# Designing a minibinder for RecX

Target, the regulatory protein RecX from Cyclobacteriaceae: MSVPEKGNSVSGSKKNNSYSKALKKIAAYCAYQERAISEVVTKLDEIDLEEGEKEKILQNLIAQDFINEKRFVSSFVKGRFNLKRWGRVRIRQELKMRGISDQLVQEGLDLLQPEEYHDTLLHLADRKWKLTNESDLYKKKSKVGRFLIFRGFESDLVWEVVEQLETKDGL

Starting binder, 82 residues: MSKLEELKELADEMDIKEFKESFVIDFSKYYTEEELEEILESNPTPSELVDKIYEIMSENINPEYGYEFALDFVLEIKEFNR

The predicted pose of the binder on its target:
């Protein structure tokens, strides 16, 4: 990766090399993609370092802006919505599991445009409806609704959309 | 055995109908209609669809996401149909 800088006068033998190697490795890990602090901590726990050294690396990378949870949240929300078509309920749950504050979670979710969010829900519902070969209408509505709730869309929105699909289909 | 191979073994214990359905919903945008039809009509196994997801997401994003998408795909189908 990077070449050691000139003028390193630290007398710390192999300890300095171990810390420096770990710092470079975790910096690369963060540069590869945005990371939550919890993810960086988990990655640091894989490295044989003294407890004080792990904290120093973490604070160093935060100070150098390799780790920025606001950037992480923006990337996570946009990525999970655009790539996996997750709804807000699931995205919130996953961010909270990663130790993101309620305020940052909400700020991230607010980046989703309301019209695009609803259009995505409707599109997924329509696709699932057409692919569900269930002769029992009650079971079909239940399966489609459960699928959308499992994806993390709000239940009130889900059942409204399912009702719209039933009416449009003439059932 | 790699994590991906373990995941594929789990997937092959499950119903291909559920995999084809979910594949169309979530991943059809990465293929032309002709490519998608060819994949689905080839009588794929669940593990073959998992490979396709790993491949396309690795190419479109990176290999770490390739595995994460493959993992989510299998586990969501398993959990939803429990």
């Amino acid at each position: 990766m990077s070449v050691p800088e000139k003028g390193n006068s630290v007398s710390g033998s192999k300890k300095n090399n171990s810390y420096s190697k770990a710092l470079k490795k975790i910096a690369a890990y963060c540069a590869y993609q945005e990371r939550a602090i919890s993810e960086v901590v988990t990655k640091l726990d894989e490295i044989d370092l003294e407890e004080g050294e792990k904290e120093k690396i973490l604070q160093n990378l935060i100070a150098q802006d390799f780790i920025n949870e606001k950037r992480f949240v923006s990337s996570f929300v946009k990525g999970r919505f655009n790539l996996k078509r997750w709804g807000r309920v699931r995205i919130r749950q996953e961010l909270k599991m990663r130790g993101i504050s309620d305020q940052l979670v909400q700020e991230g979710l607010d980046l989703l445009q309301p019209e695009e969010y609803h259009d995505t829900l409707l599109h997924l519902a329509d696709r699932k409806w057409k692919l569900t070969n269930e002769s029992d209408l009650y079971k079909k509505k239940s399966k489609v609704g459960r699928f959308l709730i499992f994806r993390g869309f709000e239940s009130d929105l889900v059942w409204e959309v399912v009702e719209q699909l039933e009416t449009k289909d003439g059932l | 055995m790699s994590k991906l191979e373990e995941l594929k073994e789990l997937a092959d214990e499950m119903d291909i109908k559920e995999f084809k359905e979910s594949f169309v919903i979530d991943f059809s945008k990465y293929y032309t209609e002709e490519e998608l039809e060819e994949i689905l009509e080839s009588n794929p196994t669940p593990s073959e669809l998992v490979d396709k997801i790993y491949e396309i997401m690795s190419e479109n994003i990176n290999p770490e996401y390739g595995y994460e998408f493959a993992l989510d795909f299998v586990l969501e189908i398993k959990e939803f149909n429990r």

The site is mostly helical and rich in positive charge. Helix 2 of the binder lies against target K128, L131 and F147. Binder helix 5 runs from target Y32, Q33 and R35, past L83 and K84, to R146, F147 and F150.

All structures and binding effects here are computed, not measured. Each mutant is made from the parent, meaning the best design up to that point, and compared with it.

## 1. F80→Y

In the presence of F80→Y, predicted binding appears diminished. Binder F80, on helix 5, rests against target K143, R146 and F147. Tyrosine keeps K143 and F147 and hydrogen-bonds to target K128, but leaves R146. The new bond may not make up for the shifted packing, and F80 stays.

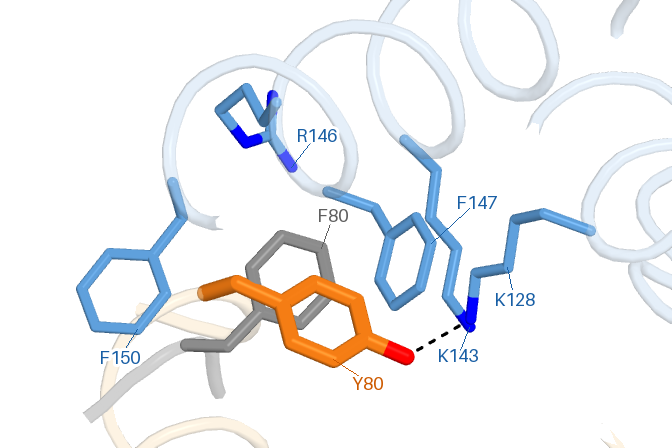
F80→Y near target K128, K143, R146, F147 and F150, with the old side chain gray, the new one orange and target residues blue. Throughout, dashed lines are the polar contacts of just the one model drawn; the text counts only contacts that most of the models share.

## 2. F69→K

Swap in F69→K and the design is predicted to be a much weaker binder. Binder F69, on helix 5, lies against target L83 and K84. The mutant cannot be placed reliably on the target, so its contacts are unknown. Repulsion between the new lysine and target K84 is a plausible cause. The parent is unchanged.

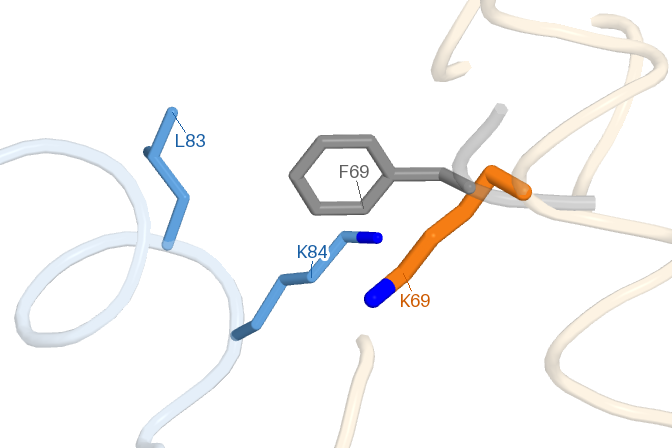
F69→K beside target L83 and K84.

## 3. S28→E and F69→S

This mutant's computed affinity probably rises above the parent's. On binder helix 2, S28 only grazes target R127, whereas the longer, acidic E28 forms a salt bridge with it. S69 gives up the ring's packing and just brushes target K84. Binder Y65 moves from target Q33 onto L83 and K84, covering the vacated surface. The backbone of binder E64 gains a hydrogen bond to target Y32, while binder E68 loses its salt bridge to target R80. Neither mutation can be credited alone, and both enter the parent.

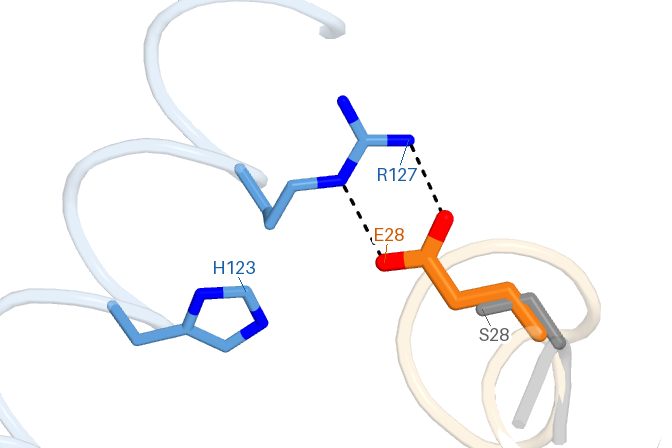
S28→E with target H123 and R127.

## 4. D26→P, S69→T, E76→K and F80→L

Predicted binding with these four mutations worsens sharply, and no dependable complex emerges. In the parent, binder D26 pairs with target R151, binder E76 pairs with target R90 and lies against F150, and binder F80 meets target K143, R146 and F147. Binder S69 has little contact to lose. Proline removes a charge and may distort helix 2, while K76 would bring positive charge toward arginines. The causes cannot be separated, and none of the mutations is kept.

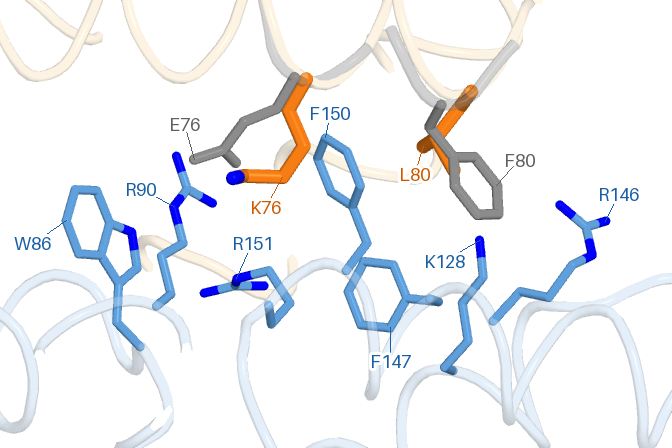
E76→K and F80→L, with the mutant laid onto the parent's pose, near target W86, R90, K128, R146, F147, F150 and R151.

## 5. E28→R

For the E28→R mutant, modelled binding probably deteriorates. Binder R28 still lies against target R127, but the salt bridge gives way to neighbouring positive charges, which likely repel. Binder E68 regains its bridge to target R80, evidently without offsetting the loss. E28 remains.

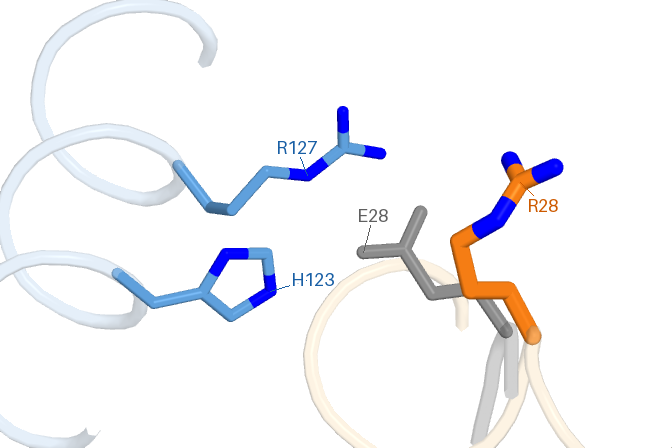
E28→R beside target H123 and R127.

## 6. N62→F and E76→S

In this model, N62→F with E76→S appears to leave the binder far worse at binding RecX. Binder N62, in the loop before helix 5, touches and hydrogen-bonds to target Y32. Phenylalanine's side chain cannot make that bond, and serine at 76 lacks the charge and reach to pair with target R90. With no trustworthy pose for the mutant, either loss or both could be responsible. The parent stands.

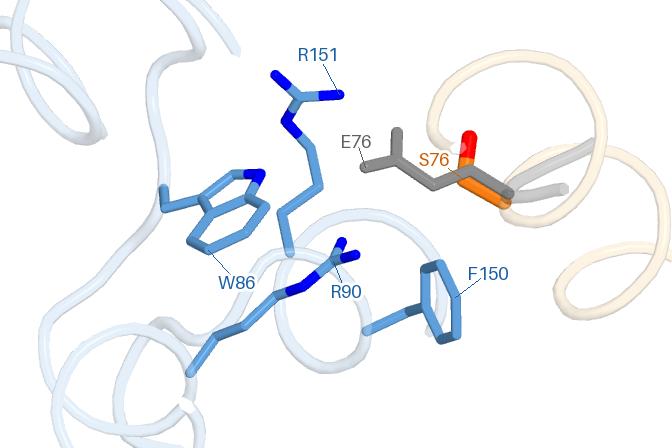
E76→S near target W86, R90, F150 and R151.

## 7. N62→P

With N62→P present, computed binding appears reduced. Proline loses the hydrogen bond to target Y32 and hardly reaches its ring. Nearby, binder E64 loses its backbone bond to Y32, and binder I61 and Y65 come off target L83. New contacts with target Q33, H123 and F150 do not compensate. Asparagine may help hold this loop against the target, and it is retained.

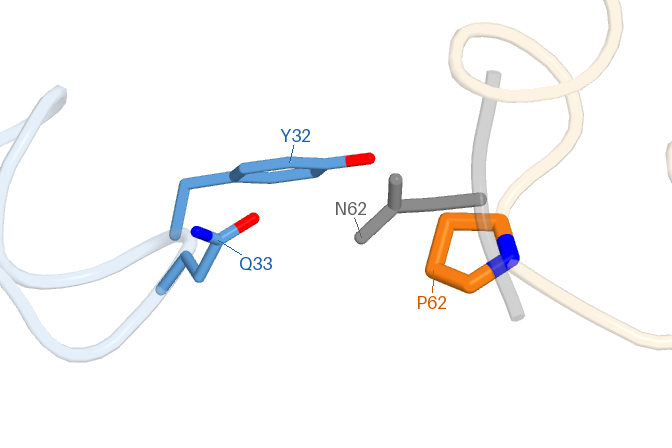
N62→P next to target Y32 and Q33.

## 8. F80→M

Introduce F80→M and the design ends up a stronger binder in the prediction. Where the ring meets target K143, R146 and F147, methionine settles against R146 and F150, and its backbone hydrogen-bonds to R146. A flexible, nonpolar side chain may fit this surface better than a rigid ring. M80 joins the parent.

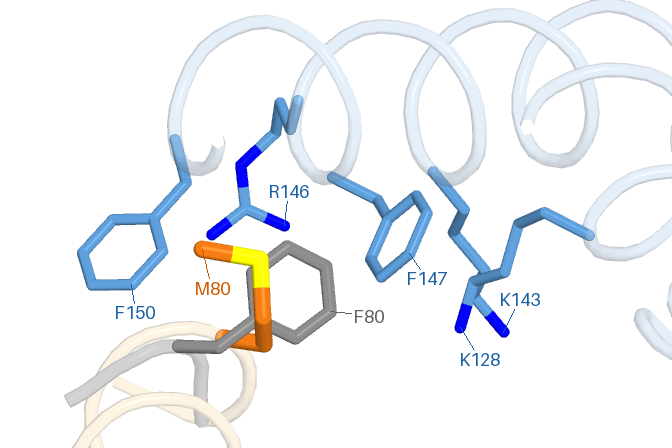
F80→M among target K128, K143, R146, F147 and F150.

## 9. K17→E, I25→M, Y65→F and E79→F

The expected affinity of this mutant probably exceeds the parent's. On binder helix 2, M25 keeps isoleucine's contacts with target K128, L131 and F147 and extends to L124 and R127, though a backbone bond to target R85 goes. Binder K17 only skims target N133, and E17 has no lasting contact. On helix 5, F65 lies against target L83 and K84 as tyrosine does, and F79 offers target F150 an aromatic partner in place of an acid.

Elsewhere, binder M57 and N60 close onto target L83, and binder E68 pairs with target R80. Binder K29 loses its bond to the target N82 backbone, and binder M80 loses F150 and its backbone bond to R146. Broader nonpolar packing may explain the gain, though this mutant isolates no single cause. All four mutations carry forward.

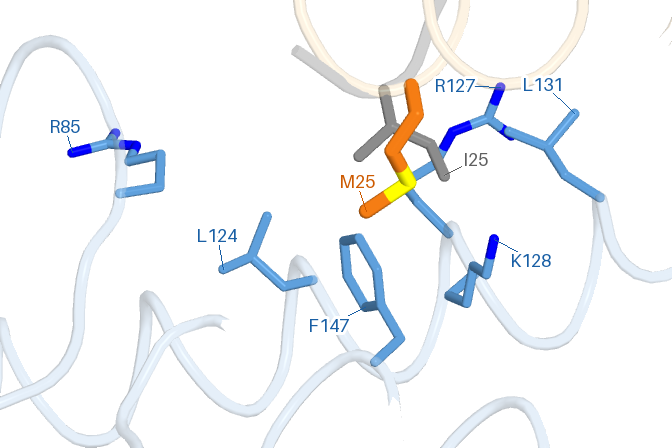
I25→M with target R85, L124, R127, K128, L131 and F147.

## 10. N62→D and P63→S

Modelled binding with this pair worsens greatly. In the current parent, binder N62 touches target Y32 and hydrogen-bonds to Q33. Aspartate keeps the Y32 contact but loses the bond, perhaps because its side chain cannot donate one. Serine drops P63's faint contact with Y32 and may loosen the start of helix 5. Binder M57 and N60 leave target L83, and binder E64 loses its backbone bond to Y32. New polar contacts with target Y32, N133 and K143 do not rescue the mutant, and both mutations are discarded.

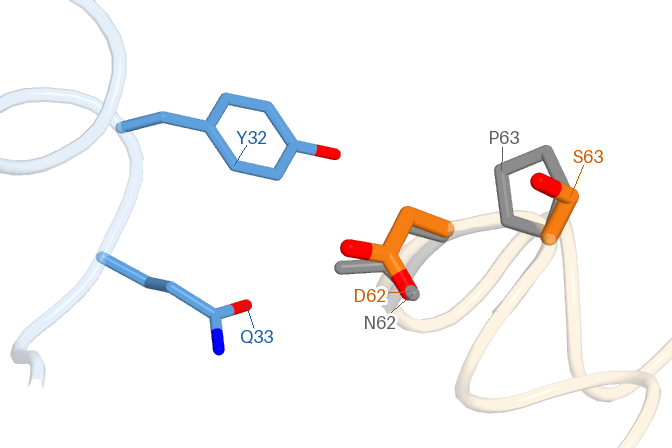
N62→D and P63→S, with the old binder laid onto the new pose, beside target Y32 and Q33.

## 11. E68→L and E76→K

For this mutant, predicted binding probably deteriorates severely, with no credible placement on the target. Both mutations remove acids from binder helix 5. E68 pairs with target R80, while E76 now pairs with target R151 and lies against F147 and F150. An earlier parent manages without the E68 bridge, so the charge reversal at 76 is the likelier culprit, although it is not tested alone. Both glutamates stay.

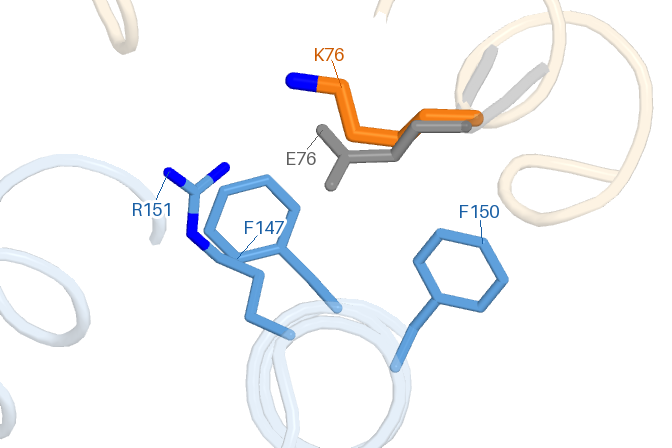
E76→K near target F147, F150 and R151.

## 12. E28→K

In this model, E28→K appears to make the design a poorer binder. Like arginine, lysine puts positive charge beside target R127 in place of a salt bridge, which again suggests repulsion. The backbone of binder M25 gains a bond to R127, but binder E21 loses its bridge to target K128, and binder M57 and N60 leave target L83. The parent keeps E28.

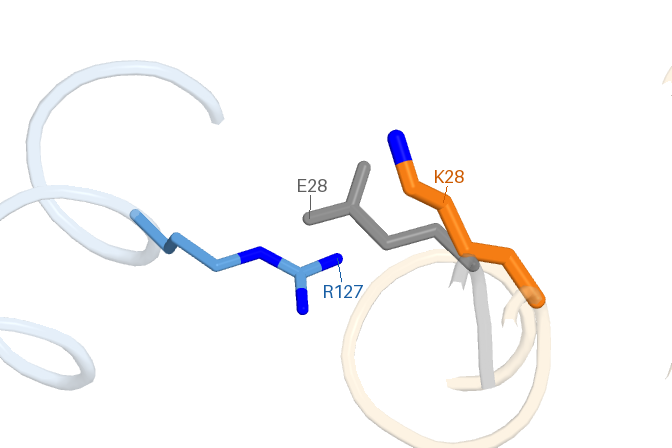
E28→K facing target R127.

## 13. E28→F

In the presence of E28→F, predicted binding appears greatly diminished. The ring rests against target R127, and the backbone of binder V24 gains a hydrogen bond to that arginine, but the salt bridge is gone. The position seems to favor a polar partner for R127. The contacts do not explain why phenylalanine costs more than a positive charge does. It is not adopted.

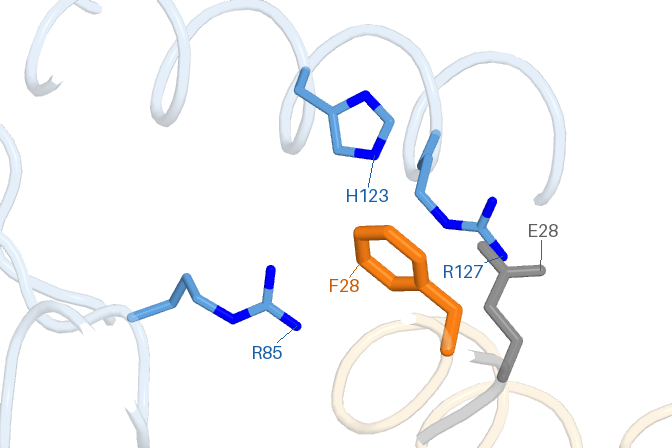
E28→F with target R85, H123 and R127.

## 14. E28→Q

Swap in E28→Q and the mutant is predicted to bind about as well as the parent. Glutamine has glutamate's reach and replaces the salt bridge with a hydrogen bond to target R127. The backbone of binder V24 also bonds to R127. A side chain that accepts a hydrogen bond therefore seems sufficient, even without a charge. With no clear gain, E28 stays.

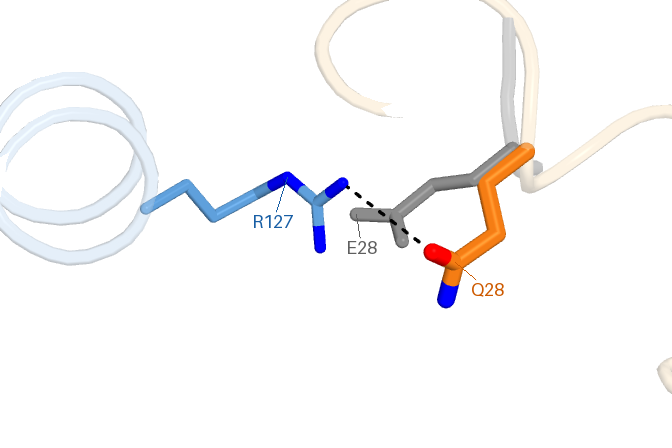
E28→Q beside target R127.

## 15. F65→Y

The F65→Y mutant's computed affinity probably sinks below the parent's. Either ring lies against target L83 and K84. With tyrosine, binder S69 gains a hydrogen bond to K84, but binder M57 and N60 lose contact with L83. The hydroxyl may disturb the close packing around that leucine. This reversal suggests that Y65→F contributes to the gain in mutant 9, and F65 is kept.

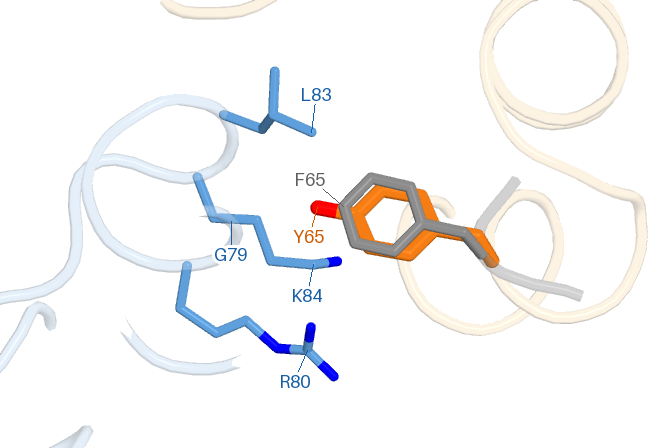
F65→Y near target G79, R80, L83 and K84.

## The resulting design

The best design overall is mutant 9, which carries K17→E, I25→M, S28→E, Y65→F, F69→S, E79→F and F80→M. It is predicted to bind far better than the starting design, and its interface is modelled with confidence.

Final binder: MSKLEELKELADEMDIEEFKESFVMDFEKYYTEEELEEILESNPTPSELVDKIYEIMSENINPEFGYESALDFVLEIKFMNR

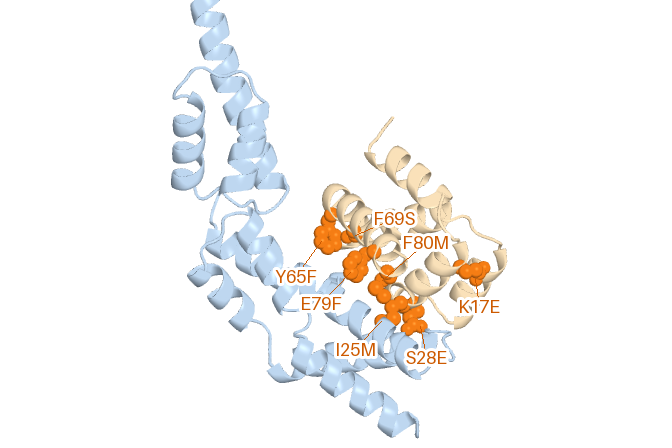
The whole final complex, with the target pale blue, the binder pale orange and side chains that differ from the start as orange spheres.

## What RecX wants from a binder

The predictions favor nonpolar packing bordered by acidic side chains. Binder F65, with M57, N60 and I61, surrounds target L83, and phenylalanine does better than tyrosine at 65. Methionine does better than either ring at binder position 80, against target R146 and F147. Binder M25 spans target L124 to L131, and binder F79 meets target F150, although those two are tested only as part of a group.

Binder position 28 favors glutamate or glutamine as a partner for target R127. Binder E21, D26, E64, E68, D72 and E76 pair with the target's other lysines and arginines. Asparagine at binder position 62 appears to anchor the loop at target Y32 and Q33, and every mutant that replaces it fares worse.

The predictions argue against positive charge at binder positions 28 and 69, phenylalanine at 28, and tyrosine at 65 or 80. Losing the acid at 76 also looks risky, though it is only ever replaced alongside other mutations.